The surface that the binder covered was a mostly helical face of the target, where oily side chains lay among charged and polar ones. The target was a sister chromatid cohesion protein pds5-like from Mesangiospermae, possibly only one domain of it; the binder was a nanobody. Structures and binding verdicts alike were computed from predicted interfaces, and no experiment stands behind them.

Target sequence: MSSSEQELEEQLKETGNSLLNTPSATDELLKLLDDANDLLDNVEQGPPRSMQDALLPLMKALISNELLRHSDVDVKLSVASCLTQITRITAPDAPYDDERMKV

Starting binder sequence: EVQLVESGGGLVQPGGSLRLSCAASGRTSSTGIFGWFRQAPGQEREFVALIAWAIGWSDYSDSAKGRFTISRDNAKNTVYLQMNSLKPEDTGVYFCAAYPARRPDLAYWGQGTQVTVSS

Predicted starting complex, target first:
């Protein structure tokens, strides 16, 4: 694993863990979601196991009620964007159960 | 590079229904998130509904929830907004938006369609 891939994995874990403790300030939340989107953009479909493990905190955070039902439209868009990228990354496998995505 | 054309607006009495359409064309393969927004004269554009089709997710503003339904026809690249139980405060120009999945801050917008709800 290259140092750039190791750094990406560490940043994904850090960002996911930060989102599990959702910031109350919308500007801070949007920055974390923008960071997550940028990191996800660097993950190719069908990643190796270490990268899959690095994604788990972020994947869990993104489907929390706090994020899926957030009232701010920019937060809604950023969460939807992150989830769409995760669906690309895990294809052809579904990343979540269908029931978790209903709102 | 994506073009959006709204249609279906009109004049309707309170309690009535309208169905808005948003036809997308051009390089639509990168647009996975669609939305409806509305704007009354002198007001900022306000969120009505979003849909992220690939993940089976949609969400609504408080004022739209329970009355409006956003949907998409996969084969036609067309997004709909079914509006029921319309109220005078729903009056405005309704805009369709399409968002690149990787750049939700870069929206494509339609020209809008007028909805007028009056007795």
């Amino acid at each position: 694993m290259s140092s750039s891939e190791q750094e990406l994995e560490e940043q994904l874990k850090e960002t996911g863990n930060s989102l599990l403790n959702t910031p109350s300030a919308t500007d801070e939340l949007l920055k974390l979601l923008d960071d997550a989107n940028d990191l996800l953009d660097n993950v190719e479909q069908g990643p190796p196991r270490s990268m899959q493990d690095a994604l788990l905190p972020l994947m869990k955070a993104l489907i929390s009620n706090e994020l899926l039902r957030h009232s701010d439209v920019d937060v809604k868009l950023s969460v939807a964007s992150c989830l769409t990228q995760i669906t690309r990354i895990t294809a052809p496998d579904a990343p979540y159960d269908d029931e978790r995505m209903k709102v | 590079e994506v073009q959006l054309v709204e249609s279906g607006g009109g004049l309707v009495q309170p309690g009535g229904s309208l169905r808005l359409s948003c036809a997308a064309s051009g390089r639509t393969s990168s647009t996975g998130i669609f939305g409806w927004f509305r704007q009354a004269p002198g007001q900022e554009r306000e969120f009505v509904a979003l849909i992220a089709w690939a993940i089976g997710w949609s969400d609504y503003s408080d004022s739209a929830k329970g009355r409006f339904t956003i949907s998409r026809d996969n084969a036609k690249n067309t997004v709909y907004l079914q509006m029921n139980s319309l109220k005078p405060e729903d009056t405005g120009v309704y805009f369709c938006a399409a968002y690149p999945a990787r750049r939700p801050d870069l929206a494509y917008w339609g020209q809008g369609t007028q909805v007028t709800v009056s007795s």

Residues were numbered sequentially along each chain, not by an antibody scheme. In the starting model, binder Ile33, in the first CDR loop, packed on target Ala80 and Ser81. From the second loop, Leu50 lay on Lys76 and Leu77, Ile55 on Leu83 and Met101, and Trp57 on Leu68, Lys76 and Ala80, while Asp59 paired with Lys76. In the third loop, Tyr99 and Pro104 met Leu77, and Arg102 paired with Asp41. Framework residues Phe37 and Phe47 reached Val73. Each step below made its replacements on the template, meaning the best design so far.

The first step combined Gly56 to Asn with Asp59 to Tyr, both in the second CDR loop. Gly56 made only slight contact with target Met101, whereas Asp59 packed on Lys76 and formed a salt bridge with it. The double variant probably bound the target far worse, and the template was kept. Neither new residue could be placed reliably. A plausible reason is that Tyr59 had no negative charge to offer Lys76.

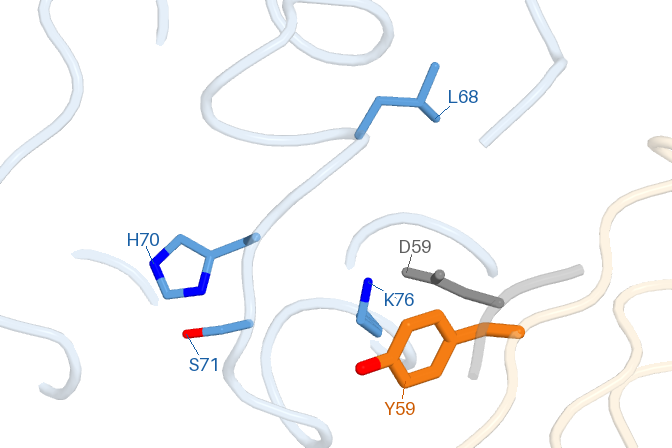
Close-up of Asp59 to Tyr near target Leu68, His70, Ser71 and Lys76, with the old side chain in gray, the new one in orange and target residues in blue. Each close-up shows one of several predicted models, with close polar atoms joined by dashes; some don't hold up in repeat predictions, and the text doesn't count them.

The next step changed the third loop: Tyr99 to Val and Ala101 to His. Tyr99 packed on target Leu77; Ala101 packed on Thr84, and its backbone hydrogen-bonded to Ser81. Per the model, the pair probably impaired recognition of the target severely, so the template stood. Val99 only grazed Leu77, and His101 packed on Gln85 without the bond to Ser81. The smaller, non-aromatic Val99 probably covered Leu77 poorly, though the two changes cannot be separated.

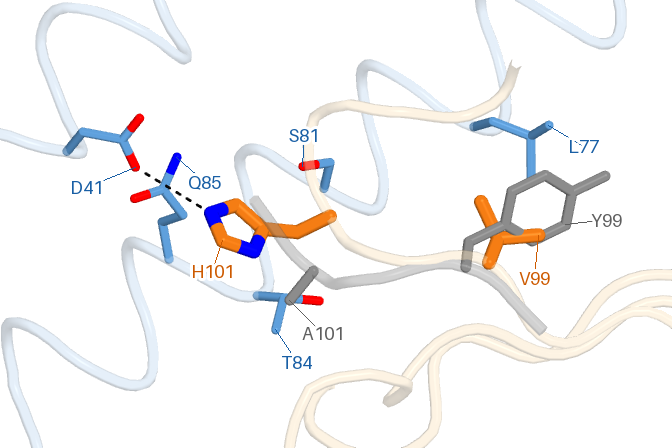
Close-up of Tyr99 to Val and Ala101 to His, with target Asp41, Leu77, Ser81, Thr84 and Gln85.

Trp57 to Met and Pro104 to Gly were then tried together. Trp57 lay across target Leu68, Lys76 and Ala80, and Pro104 packed on Leu77 and Ser81. Think of this pair as a large predicted downgrade to binding; the template did not change. No dependable placement emerged for either new residue. Methionine lacks the broad aromatic surface of tryptophan, and glycine has no side chain, so both probably gave up packing.

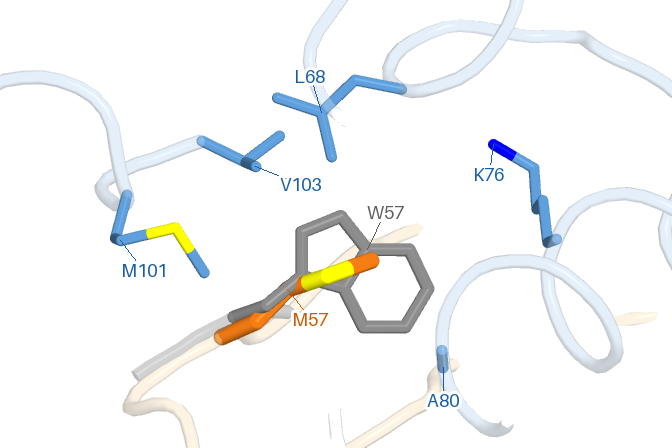
Close-up of Trp57 to Met, with target Leu68, Lys76, Ala80, Met101 and Val103.

A further step paired Ser58 to Val with Asp59 to Glu. Ser58 had no steady contact with the target, while Asp59 packed on Lys76 and held it in a salt bridge. Consider this combination, which was predicted to worsen binding greatly and was not carried forward. Glu59 kept the salt bridge but not the packing, Val58 touched nothing steadily, and Trp57 gained packing on target Val79. These contacts do not account for so large a drop.

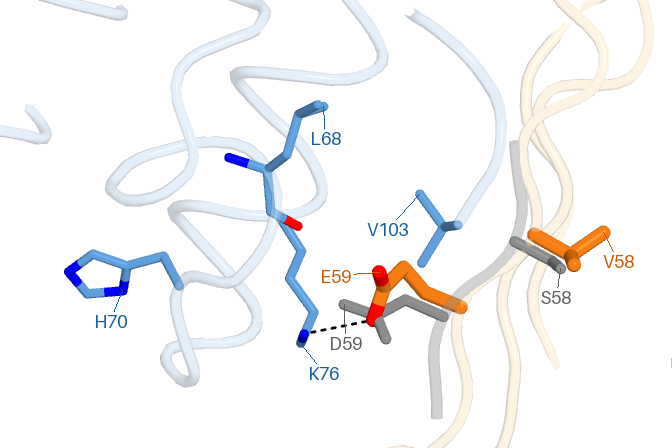
Close-up of Ser58 to Val and Asp59 to Glu, with target Leu68, His70, Lys76 and Val103.

Attention returned to the third loop with Ala101 to Val and Arg102 to Lys. Ala101 packed on target Thr84 and bonded through its backbone to Ser81. Arg102 packed on Asp41 and paired with it, but sat close to the like-charged Arg88. The double variant probably bound the target better, and it became the new template. Val101 packed on Ser81, Thr84 and Gln85, with backbone bonds to Asn37 and Ser81. Lys102 kept its hold on Asp41 and added a backbone bond to Asn37, while Pro104 lost Leu77. The larger side chain at 101 probably helped by filling more space.

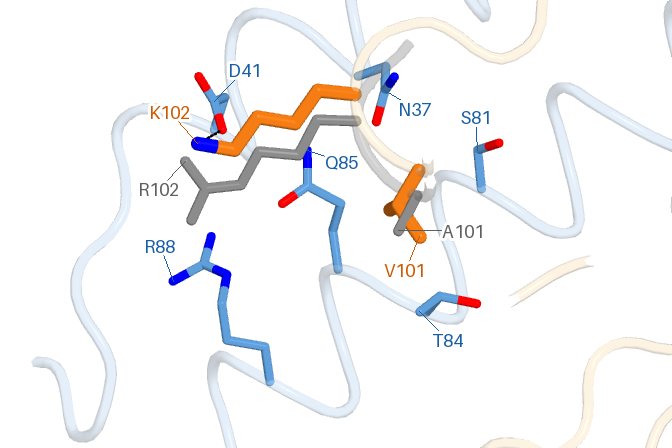
Close-up of Ala101 to Val and Arg102 to Lys, with target Asn37, Asp41, Ser81, Thr84, Gln85 and Arg88.

On this template, Trp57 to Tyr was joined by Asp105 to Arg. The Trp57 side chain hydrogen-bonded to the backbone of target Leu68 and packed on Leu68, Lys76 and Ala80; Asp105 had no steady contact. Per the model, the pair probably impaired recognition of the target, and the template was retained. Tyr57 kept the bond and the packing on Leu68 and Ala80, but not on Lys76. Arg105 gained a salt bridge with Asp34, packing on Asp74 and a hydrogen bond to Ser78. Ile55 and Pro104 picked up Thr87 and Leu77 respectively, while Leu50 lost Leu77. The smaller aromatic ring at 57 may have cost more than the new contacts returned.

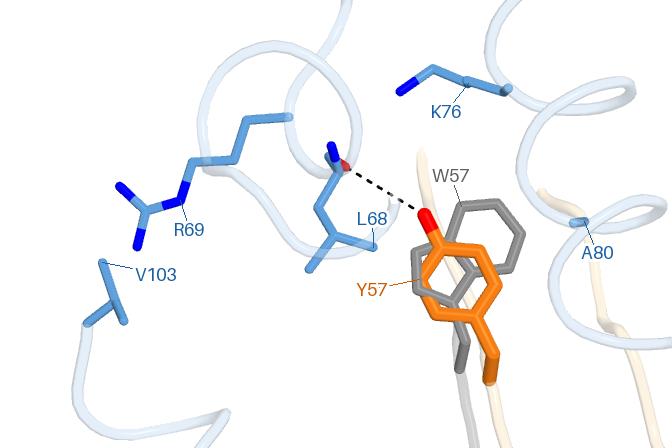
Close-up of Trp57 to Tyr, with target Leu68, Arg69, Lys76, Ala80 and Val103.

The following step made Ala54 to Val and Ser58 to Leu. Ala54 only brushed target Thr87, and the backbone of Ser58 hydrogen-bonded to Arg69. Think of the pair as a downgrade to binding, in the model's estimate; it was set aside. Val54 did gain packing on Thr84 and Thr87, but Leu58 made no steady contact, and Trp57 lost its bond to the backbone of Leu68. The added oily surface at 54 apparently did not make up for the lost polar contacts.

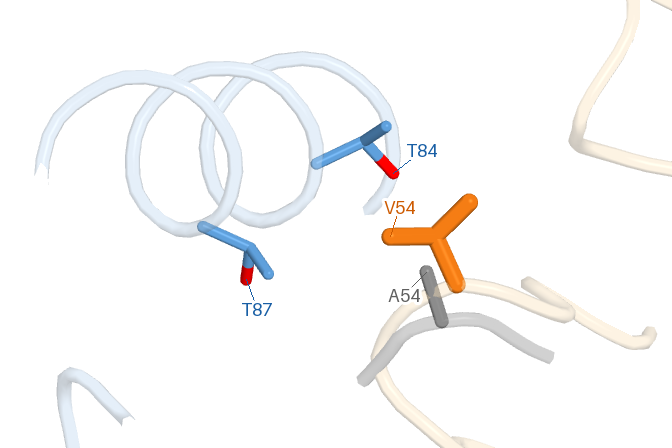
Close-up of Ala54 to Val, with target Thr84 and Thr87.

Ile55 to Gln was next combined with Asp59 to Glu. Ile55 packed on target Leu83 and Met101; Asp59 packed on Lys76 and formed salt bridges with both Lys76 and Arg69. Consider this pair, which was predicted to worsen binding greatly, leaving the template in place. Neither new side chain settled into a trustworthy position. Polar glutamine was probably a poor partner for the oily Leu83 and Met101, although Glu59 may have shared the blame.

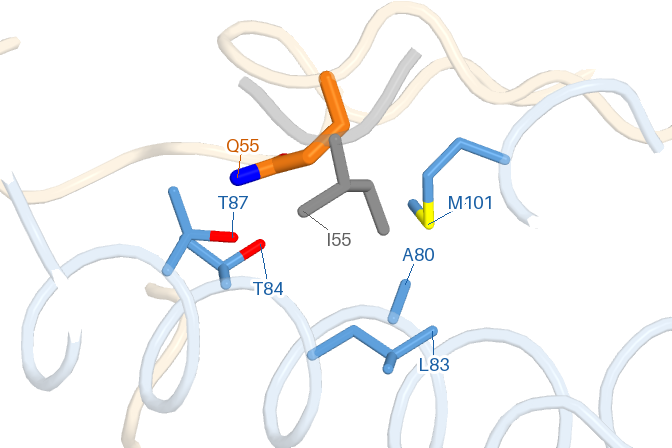
Close-up of Ile55 to Gln, with the variant laid onto the earlier design's pose and target Ala80, Leu83, Thr84, Thr87 and Met101 shown.

Ile33 to Met and Val101 to Leu formed the next pair. Ile33 packed on target Ala80 and Ser81, while Val101 packed on Ser81, Thr84 and Gln85, with backbone bonds to Asn37 and Ser81. The double variant probably bound the target worse, and the template was unchanged. Met33 extended its packing to Leu77, but Leu101 lost Gln85 and the bond to Asn37. The bulkier leucine may have fitted less well at 101.

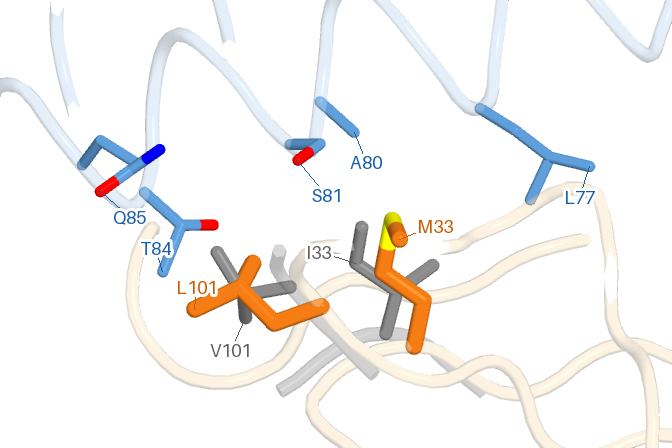
Close-up of Ile33 to Met and Val101 to Leu, with target Leu77, Ala80, Ser81, Thr84 and Gln85.

Val101 to Leu was then repeated beside Ile33 to Phe. The old residues had the contacts just described: Ile33 with target Ala80 and Ser81, and Val101 with Ser81, Thr84, Gln85 and Asn37. Per the model, this version probably impaired recognition of the target badly, and it was dropped. No reliable placement was found for either residue. Because Leu101 was common to both steps, the larger predicted loss here suggests that bulky Phe33 was harder to accommodate than Met33.

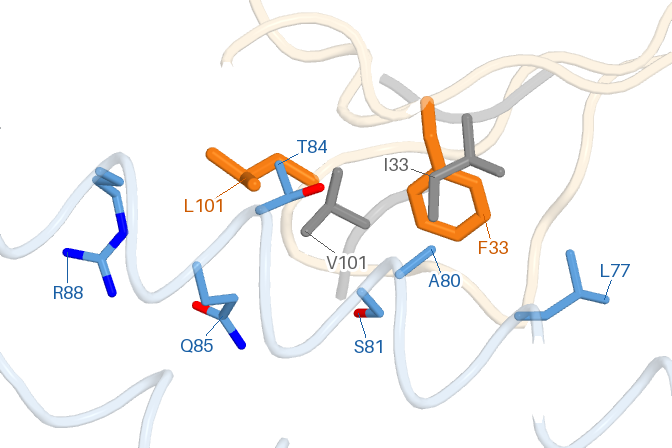
Close-up of Ile33 to Phe and Val101 to Leu, with target Leu77, Ala80, Ser81, Thr84, Gln85 and Arg88.

Two residues facing target Leu77 changed together in Leu50 to Val and Tyr99 to Leu. Leu50 also packed on Lys76. Think of this pair as a severe downgrade to binding, as computed; the template remained. The model gave no firm position for Val50 or Leu99. Both replacements probably reduced coverage of Leu77, one by size and the other by loss of an aromatic ring.

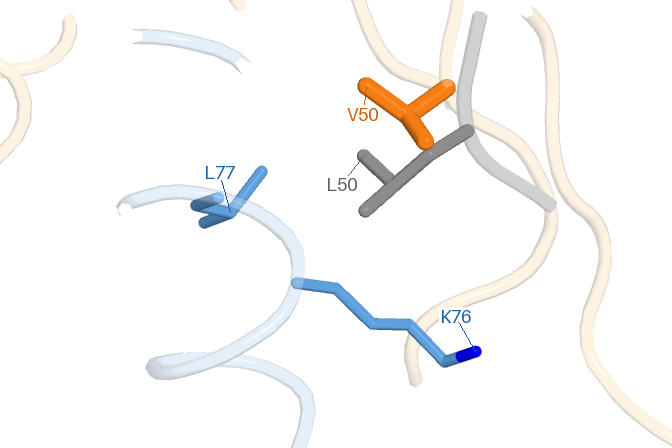
Close-up of Leu50 to Val, with target Lys76 and Leu77.

Ser58 to Leu returned in a new combination, with Tyr99 to Ile. The backbone of Ser58 bonded to target Arg69, and Tyr99 packed on Leu77. Consider this pair, which was predicted to worsen binding and was not adopted. Ile99 still packed on Leu77, and Trp57 and Pro104 gained Val79 and Leu77. However, Leu58 had no steady contact, Leu50 lost Lys76 and Leu77, and Trp57 lost its bond to Leu68. Isoleucine probably offered a poorer surface than the aromatic ring, but Leu58 clouds the comparison.

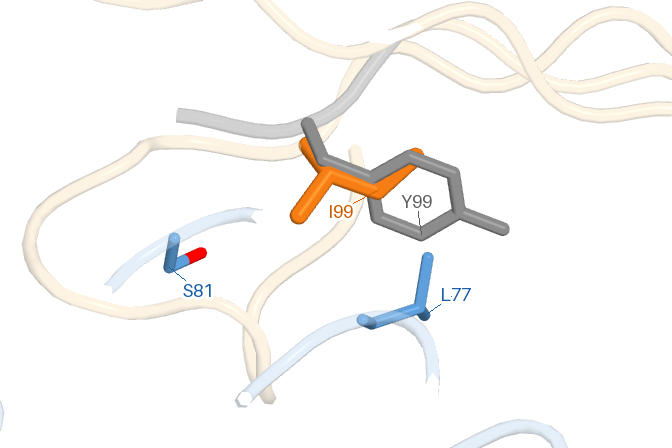
Close-up of Tyr99 to Ile, with target Leu77 and Ser81.

Position 99 was changed again, now as Tyr99 to Phe with Ser30 to Gly. Tyr99 packed on target Leu77, while Ser30, in the first loop, had no steady contact. The double variant probably bound the target better, and it replaced the template. Phe99 still packed on Leu77, and Gly30 remained without steady contact. Removing the polar hydroxyl while keeping the ring probably suited oily Leu77, though a contribution from Gly30 cannot be excluded.

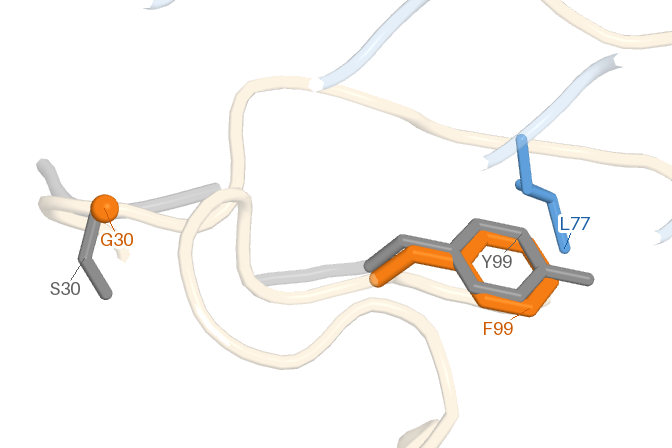
Close-up of Tyr99 to Phe and Ser30 to Gly, with target Leu77.

From this template, the next step made Leu50 to Ser and Gly56 to Ser. Leu50 packed on target Lys76 and Leu77; Gly56 had no steady contact. Per the model, the pair probably impaired recognition of the target greatly, so it was discarded. Neither serine was placed with confidence. A small, polar side chain at 50 was probably a poor cover for Leu77.

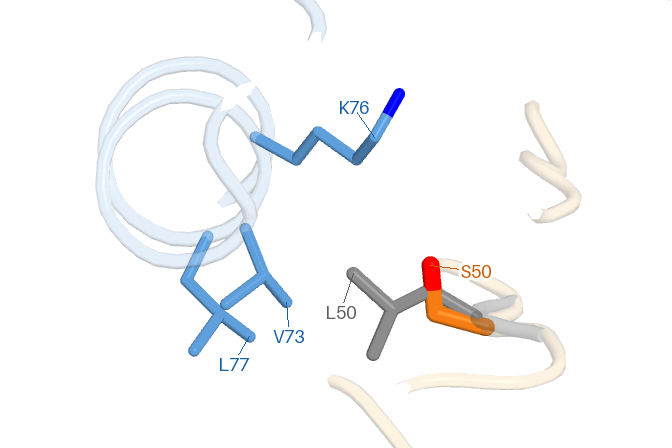
Close-up of Leu50 to Ser, with the variant laid onto the earlier design's pose and target Val73, Lys76 and Leu77 shown.

Ile55 to Leu was tested with Val101 to His. Ile55 packed on target Leu83, and Val101 on Ser81, Thr84 and Gln85, with backbone bonds to Asn37 and Ser81. Think of this as a downgrade to binding, again only as predicted; the template was kept. Leu55 reached Leu83, Pro95 and Met101, and His101 preserved every listed contact of valine. Elsewhere, Trp57 gained Arg69 and Leu83 but lost Lys76 and its bond to Leu68, and Leu50 lost Leu77. The disturbed packing around 50 and 57 may explain the result better than the changed residues' own contacts.

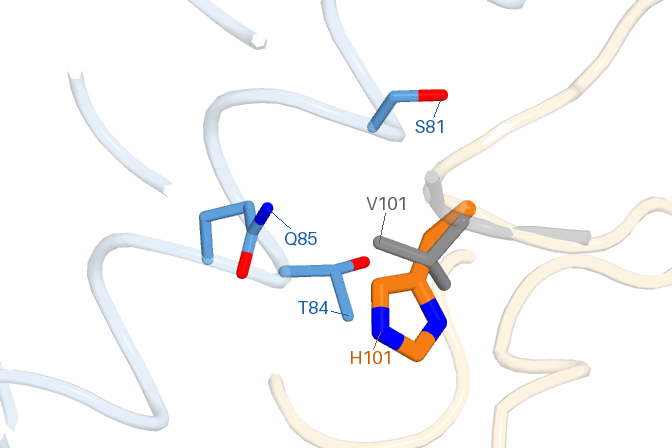
Close-up of Val101 to His, with target Ser81, Thr84 and Gln85.

Leu50 to Gly and Ala52 to Ser came next. Leu50 packed on target Lys76 and Leu77, while Ala52 lightly touched Ala80 and Thr84. Consider this pair, which was predicted to worsen binding greatly and left the template as it was. The new residues had no dependable placement. Glycine probably left Leu77 uncovered, having no side chain to pack there.

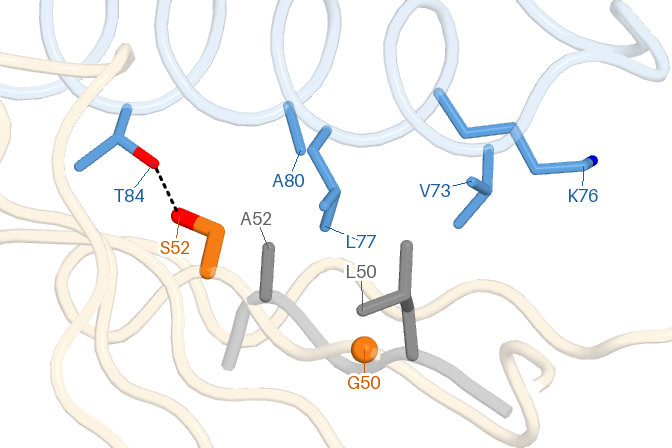
Close-up of Leu50 to Gly and Ala52 to Ser, with target Val73, Lys76, Leu77, Ala80 and Thr84.

A milder pair followed: Gly56 to Asn and Lys102 to Arg. Gly56 had no steady contact, and Lys102 packed on target Asp41 and formed a salt bridge with it. The double variant probably bound the target about equally well, and the existing template was retained. Asn56 lightly touched Asp98, Met101 and Lys102 of the target, while Arg102 kept both contacts with Asp41. Either basic side chain could probably satisfy that acid.

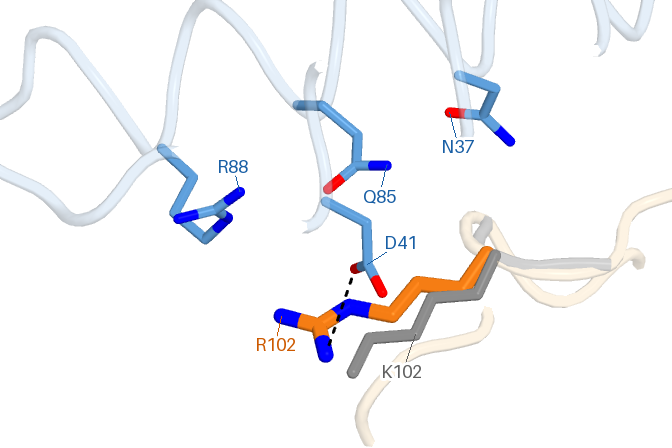
Close-up of Lys102 to Arg, with target Asn37, Asp41, Gln85 and Arg88.

Trp57 to Tyr was revisited with Val101 to Leu. Trp57 bonded to the backbone of target Leu68 and packed on Leu68, Lys76 and Ala80; Val101 packed on Ser81, Thr84 and Gln85, with backbone bonds to Asn37 and Ser81. Per the model, the pair probably impaired recognition of the target severely, and it was rejected. Tyr57 gained Val103 but lost Lys76, and Leu101 lost Gln85. Ile55 gained Thr87, while Leu50 lost Leu77 and Ser58 its backbone bond to Arg69. Tyrosine's smaller ring again probably covered less than tryptophan's.

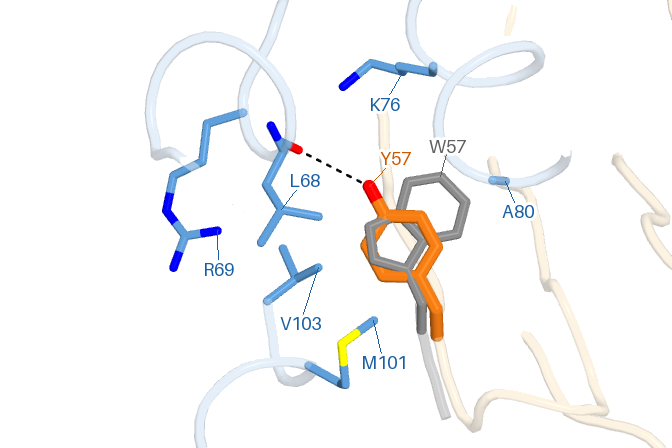
Close-up of Trp57 to Tyr, with target Leu68, Arg69, Lys76, Ala80, Met101 and Val103.

Ile33 to Ala and Leu50 to Phe were made together. Ile33 packed on target Ala80 and Ser81, and Leu50 on Lys76 and Leu77. Think of this pair as a predicted upgrade to binding; it became the template. Ala33 only grazed Leu77, but Phe50 packed on Val73, Lys76 and Leu77. Trp57 gained Val79 and Pro104 gained Ser81, whereas Phe37 lost Val73, Phe47 lost Lys76, and Trp57 lost its bond to Leu68. The larger aromatic side chain at 50 probably repaid the contact given up at 33, perhaps with smaller Ala33 making room for it.

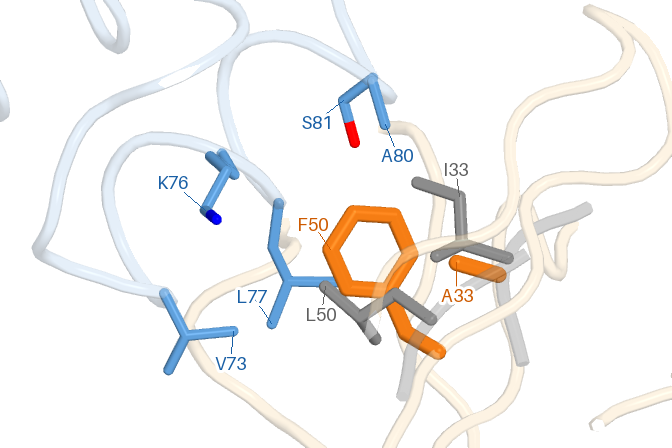
Close-up of Ile33 to Ala and Leu50 to Phe, with target Val73, Lys76, Leu77, Ala80 and Ser81.

This last template was the best design overall, predicted to bind far better than the starting one. It carried Gly30, Ala33, Phe50, Phe99, Val101 and Lys102.

Best binder sequence: EVQLVESGGGLVQPGGSLRLSCAASGRTSGTGAFGWFRQAPGQEREFVAFIAWAIGWSDYSDSAKGRFTISRDNAKNTVYLQMNSLKPEDTGVYFCAAFPVKRPDLAYWGQGTQVTVSS

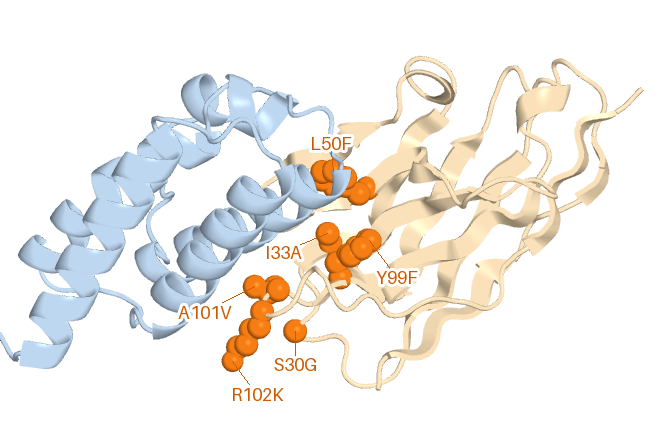
The whole complex, with the target in pale blue, the binder in pale orange and the side chains that differ from the starting design as orange spheres.

For this target, the predictions favored a broad, oily center with charges at its edges. Binder position 50 called for a large hydrophobic side chain over Val73, Lys76 and Leu77: phenylalanine came with a gain, while valine, serine and glycine all came with large losses. Position 99 favored an aromatic ring on Leu77, phenylalanine over tyrosine, and not valine, leucine or isoleucine. Tryptophan was the best choice seen at 57, and isoleucine at 55, where polar glutamine looked especially unpromising.

At the edges, Asp59 suited Lys76, and even glutamate was no safe substitute. A basic residue at 102, lysine or arginine, suited Asp41. Valine at 101 appeared to fit between Ser81, Thr84 and Gln85, with leucine and histidine found only in weaker pairs. Position 33 seemed to tolerate alanine beside Phe50, but not added bulk beside Leu101. Oily replacements at 58 were best avoided, as they never accompanied a gain. Since every step changed two residues, these preferences remain tentative, most of all for 33, 58 and 104, where proline was replaced only once.